Target, a cupin domain protein from Shuttleworthia: MMHGVDAGQVLQLAKLVSFKEGEVNFLKIVESDHMRFAILAFDKNSVLPEHPAPGDAMIFALEGQANLSYEGRDYVLKAGDQFKFDKGGKHLLSTGDSRFIMALVIEKE

Starting binder, a 66-residue minibinder: SRFEELLERRDVEALARALLNGEVEQEEVNYYYPGPEPFGSPQGSIPREDAKFIQAAIELVKRLRQ

The predicted pose of the binder on its target:
Amino acid sequence: MMHGVDAGQVLQLAKLVSFKEGEVNFLKIVESDHMRFAILAFDKNSVLPEHPAPGDAMIFALEGQANLSYEGRDYVLKAGDQFKFDKGGKHLLSTGDSRFIMALVIEKE
Amino acid sequence: SRFEELLERRDVEALARALLNGEVEQEEVNYYYPGPEPFGSPQGSIPREDAKFIQAAIELVKRLRQ
């Protein structure tokens, strides 16, 4: 079951979640044993702490800019970029002076 | 939980040592946010100060393993 979305309308994923002052705000549209589909909105100067990916994952940068550390290497993600994680891949996302919105799809299994 | 106790204390070294010695599992830290359905909320947020504290402990773990 999908949460936070209605059928029969044109959606913009970046509008499904608002920025929250001093926080990383998120909406899990799908969370099941087989997959996660979520939208995350990062305020400035925010961190999503380093952790291993729970499955094969694709990140879609929708708005703004973030720094990504993935398996010991650093990247910058900007709106329109995608980035693939393998299961178990350690990743850390952070923002500096820019806010950031991303979509995340994880295949679990 | 031990992780929740350490989070309240804001003791970076204590959390790092708990991660090193297995008192706290990485999965517990990853699950600090609302968990998977049906037991987790589909909405939530991560306060900056909690996230920074957790990341500082992770960085200390890396230094202690060297």

The site includes a target strand at E23–K28 and a neighboring stretch from D43 to H51. A short binder strand pairs with the first, and the binder's last helix lies across the second. Nothing here has been tested at the bench: structures and binding outcomes are all computed. Every substitution is in the binder, and each mutant is compared with the template, the best design so far.

Binder A51, in the last helix, rests against target V47 and P49. Would binding be better or worse after A51V?

Prediction: Much worse, with no reliable bound structure. Valine branches right beside the backbone, which may strain the helix or crowd this contact.

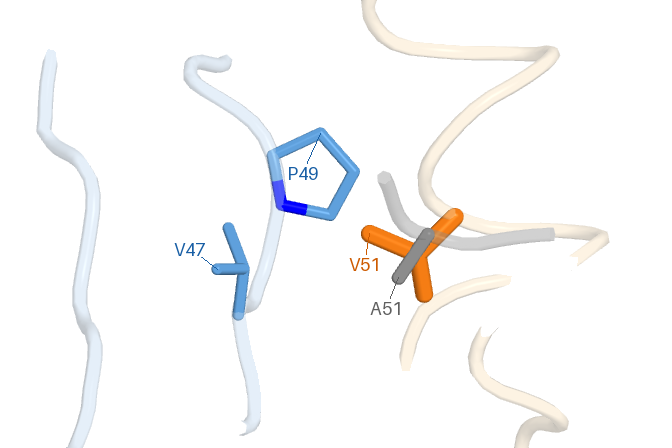
A51V beside target V47 and P49, with the old side chain gray, the new one orange and target residues blue. The close-ups each come from a single predicted structure, whose polar contacts are dashed; the text counts only contacts that most of the models share.

Binder I46 pairs its strand backbone with target V24. Would I46H be preferred over the template?

Prediction: No, the template binds better. Histidine keeps the pairing and touches V24, but binder Q55 loses target V47 and contacts around target N45 rearrange. A polar ring may suit this hydrophobic neighborhood less well.

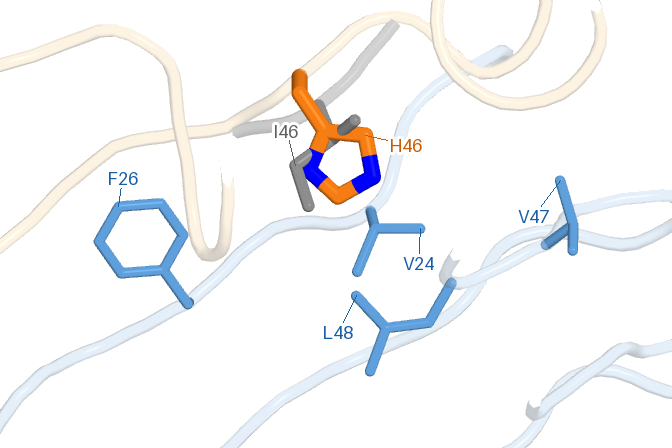
I46H with target V24, F26, V47 and L48.

Binder P36 grazes target K28, and G44 pairs with target F26. Binder R48 forms a salt bridge to target D43 and hydrogen bonds to the target backbone at G22, K44 and N45. Is the P36Q/G44H/R48Q mutant a stronger binder?

Prediction: No, far weaker, and it cannot be placed with confidence. Losing arginine's charge or crowding the paired strand could be responsible, but the effects cannot be separated.

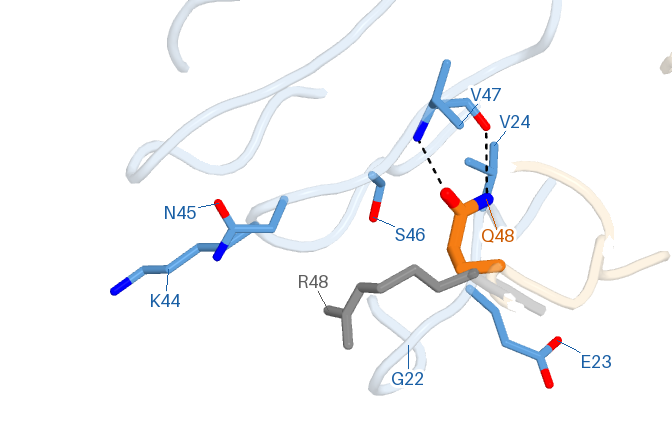
R48Q with target G22–V24 and K44–V47.

In a binder loop, E37 touches target E31 and S41 brushes target K28, while binder R48 bridges to target D43. If E37D, S41G and R48E were the only differences, would binding stay the same?

Prediction: No, it would fall sharply, leaving no dependable complex. Glutamate could repel D43, though the loop substitutions may also contribute.

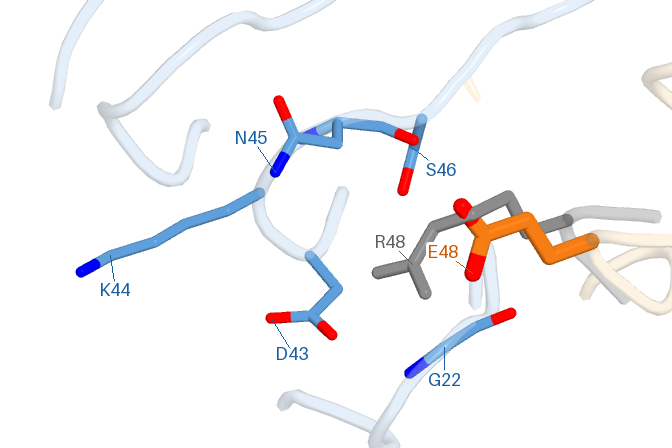
R48E laid onto the template's pose, with target G22 and D43–S46.

Binder S45, in the strand, hydrogen-bonds to target K20 and E23 and sits against N25. Would the binder hold more or less tightly after S45E?

Prediction: Far less tightly; no convincing binding mode emerges. Glutamate is probably too long to replace serine's hydrogen bonds, and it brings negative charge near E23.

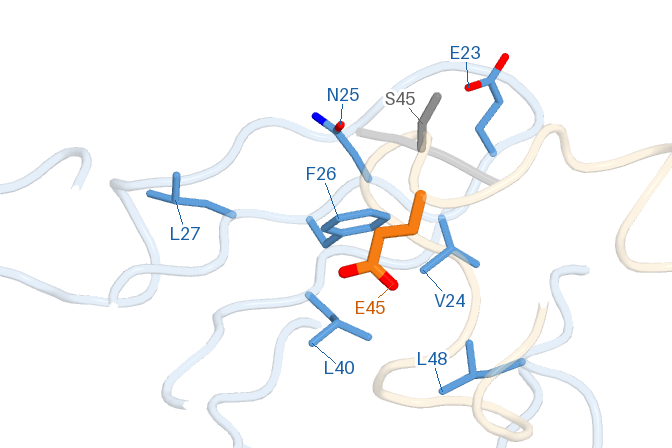
S45E laid onto the template's pose, with target E23–L27.

Binder Q55, in the last helix, lies against target V47 and L92 and hydrogen-bonds to the backbone of E50. Would Q55L be preferred for engaging the target?

Prediction: No, the template binds far better, and the mutant's placement is uncertain. Leucine might suit the hydrophobic neighbors, but it cannot supply the side-chain hydrogen bond, a likely cost.

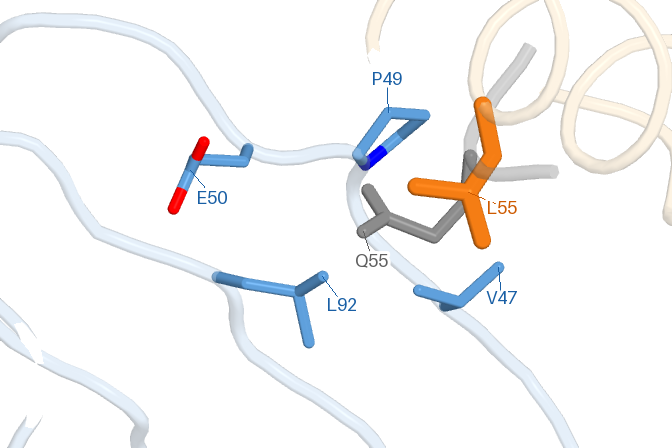
Q55L with target V47, P49, E50 and L92.

Return to binder A51, against target V47 and P49. Is A51L a stronger binder than the template?

Prediction: Yes, stronger, and it becomes the template. Leucine keeps both contacts and reaches target V24, while binder Y33 gains target L48 and I46 gains target F26. Leucine branches farther out than valine, so it plausibly fills hydrophobic space without disturbing the helix.

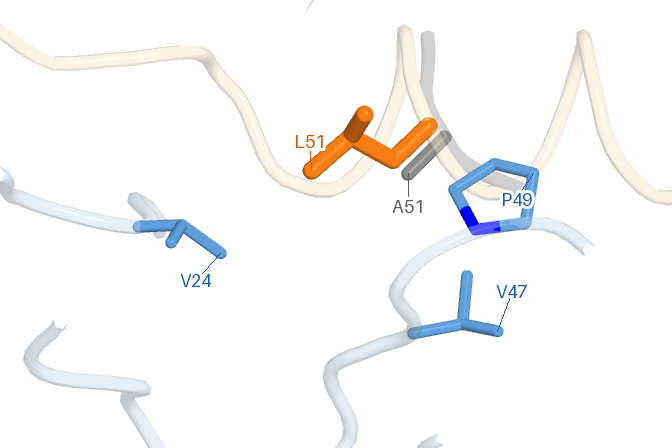
A51L with target V24, V47 and P49.

Binder I46 now touches target F26 as well as pairing with V24, and P47 skims target G22 and E23. Binder K52 meets target V47 and hydrogen-bonds to the backbone of N45. Would I46A, P47A and K52M together leave binding unchanged?

Prediction: No, it would drop steeply, with no trustworthy bound arrangement. Hydrophobic bulk, proline's rigidity and a hydrogen-bond donor all go at once, so the cause is unresolved.

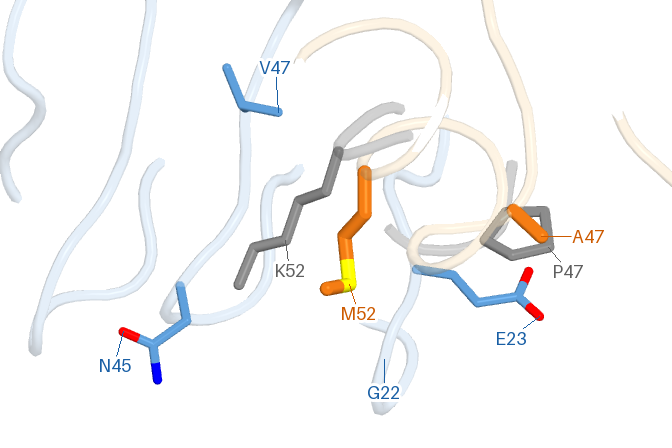
K52M and P47A laid onto the template's pose, with target G22, E23, N45 and V47.

Binder Q26, in the third helix, makes only glancing contact with target E50 and H51. Would binding be better or worse after Q26V?

Prediction: Worse, apparently. Valine settles against H51, while binder K52 loses target V47. These contacts do not clearly explain the decline.

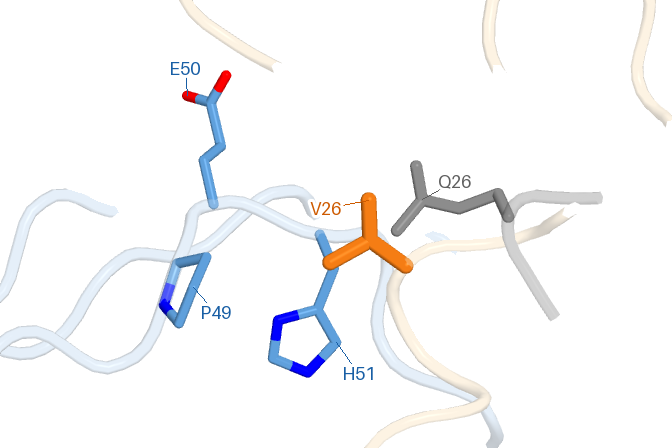
Q26V with target P49, E50 and H51.

Binder Y33, in the same helix, leans on target L48. Would Y33V be preferred over the template?

Prediction: No; neither binds better, so the template stays. Valine touches target L48, P49 and H51, but binder P34 loses target F26. The gains and loss may cancel, and the aromatic ring seems dispensable.

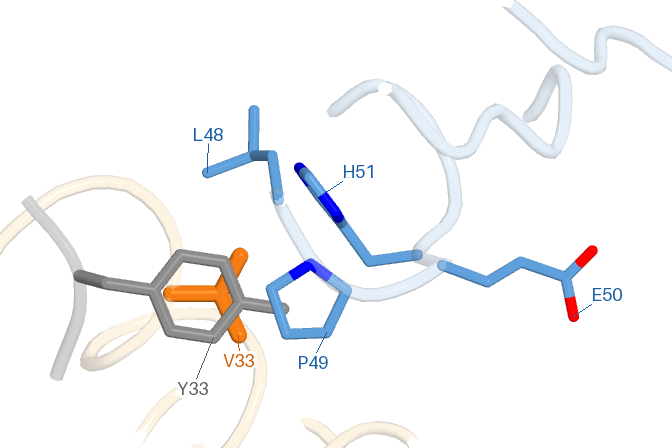
Y33V with target L48–H51.

Binder S45 still hydrogen-bonds to target K20 and E23. Is S45F a stronger binder?

Prediction: No, much weaker, with no credible pose. Phenylalanine is bulky and cannot make those bonds. Together with S45E, this suggests a need for a small polar side chain.

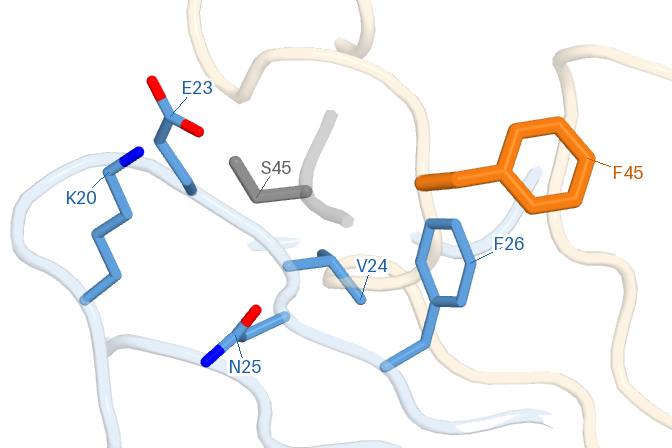
S45F laid onto the template's pose, with target K20 and E23–F26.

Binder Q26 grazes target E50 and H51, Y33 touches target L48, and P36 now has no lasting contact. If Q26E, Y33I and P36M were the only differences, would binding remain the same?

Prediction: No, it would increase, and all three substitutions enter the template. Binder I33 meets target L48, P49 and H51, and M36 reaches target H51 and P54, while E26 makes no steady contact. The backbones of binder G35 and M36 hydrogen-bond to target R36. Broader packing and a freer loop may help, but no substitution can be credited alone.

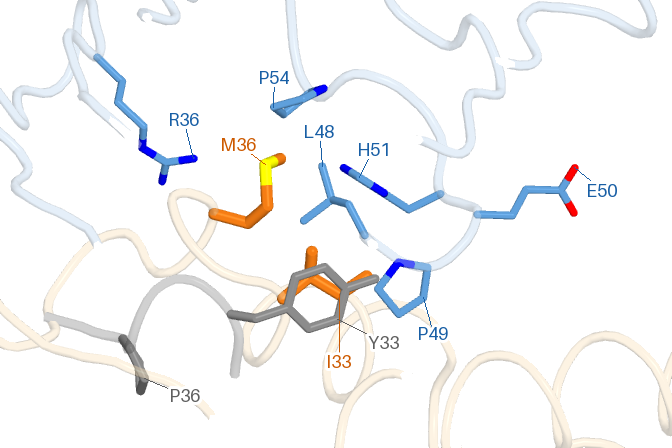
Y33I and P36M with target R36, L48–H51 and P54.

Binder P34, at the end of the third helix, now rests on target V24, F26 and L48. Would binding be better or worse after P34L?

Prediction: Better, and this mutant becomes the template. Leucine lies against target H51 and P54 instead, and its backbone hydrogen-bonds to target R36, taking over the P54 and R36 contacts from binder M36. Binder G35 gains a backbone bond to target K28 as E37 loses one. Removing proline's constraint may let this segment settle more favorably.

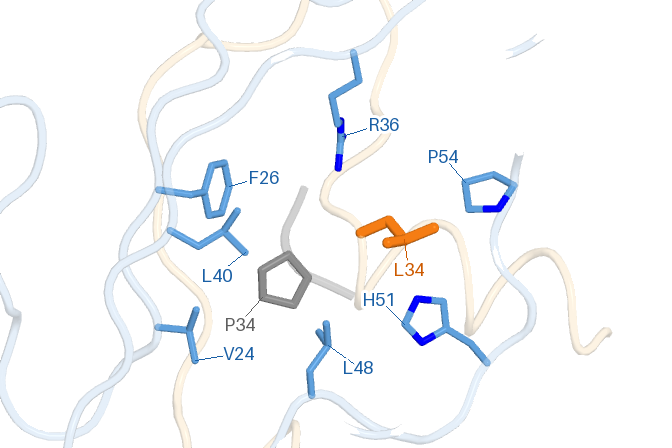
P34L with target V24, F26, R36, L40, L48, H51 and P54.

Binder P42, just before the strand, touches target H3 and pairs its backbone with K28. Would P42I be preferred over the template?

Prediction: No; the two bind similarly, and proline stays. Isoleucine keeps both contacts, and binder S41 adds a backbone bond to target K28. The backbone probably matters more here than the choice between these side chains.

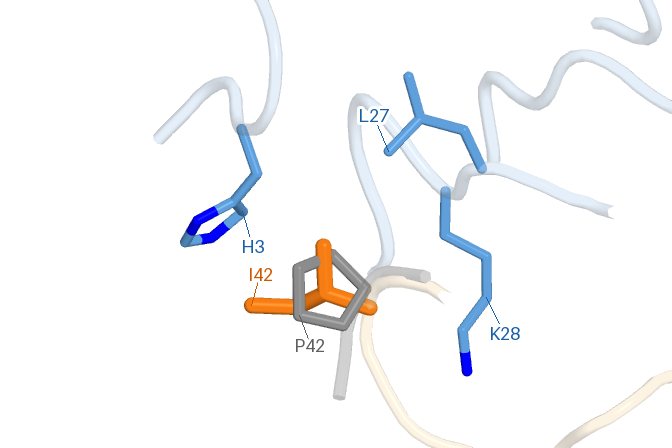
P42I with target H3, L27 and K28.

In the last helix, binder R48 bridges to target D43, L51 covers target V24, V47 and P49, and I54 touches P49. Is R48Y/L51I/I54L a stronger binder?

Prediction: No, far weaker, and its position on the target is unresolved. Tyrosine cannot form the salt bridge, and isoleucine at 51 branches near the backbone as valine did. Either could hurt, but no substitution is isolated.

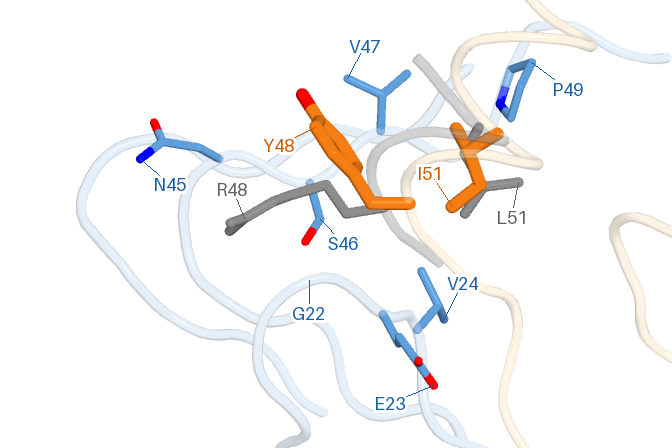
R48Y and L51I with target G22–V24, N45–V47 and P49.

Besides its salt bridge to target D43, binder R48 hydrogen-bonds to the target backbone at G22 and K44. If R48H were the only difference, would binding remain the same?

Prediction: No, it would decrease greatly. Histidine keeps the G22 bond and hydrogen-bonds to target S46, but loses D43 and K44. Binder L51 also loses target V24 and V47. Arginine's reach and charge appear to anchor the helix, consistent with the poor showing of every mutant that replaced it.

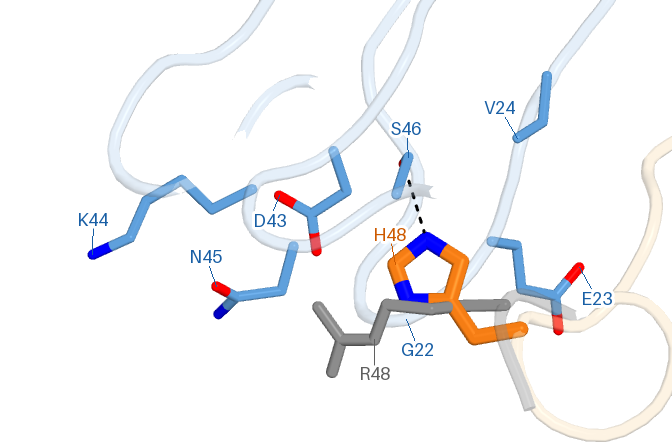
R48H with target G22–V24 and D43–S46.

The best design carries Q26E, Y33I, P34L, P36M and A51L. It has a confidently modelled interface and is predicted to bind far better than the starting binder.

Final binder: SRFEELLERRDVEALARALLNGEVEEEEVNYYILGMEPFGSPQGSIPREDLKFIQAAIELVKRLRQ

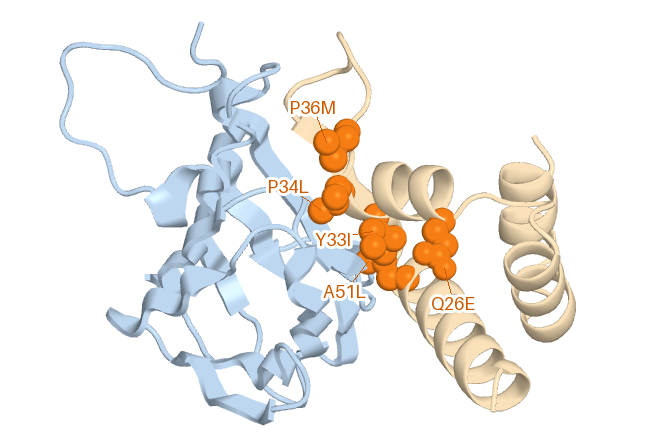
The final complex, with the target pale blue, the binder pale orange and side chains that differ from the start as orange spheres.

The predictions favor a binder strand paired with target V24, F26 and K28, carrying a small polar serine at 45 for target K20 and E23 and a hydrophobic isoleucine at 46. In the last helix, they favor arginine at 48 for target D43, leucine at 51 over target V24, V47 and P49, and glutamine at 55 for the backbone of target E50. Aliphatic side chains at binder 33 and 34 cover target L48, P49, H51 and P54, with the adjoining backbone free to meet target R36 and K28. Position 42 accepts proline or isoleucine. The predictions argue against large side chains at 45, histidine at 46, replacing R48, branching next to the backbone at 51, valine at 26 and giving up the hydrogen bond at 55.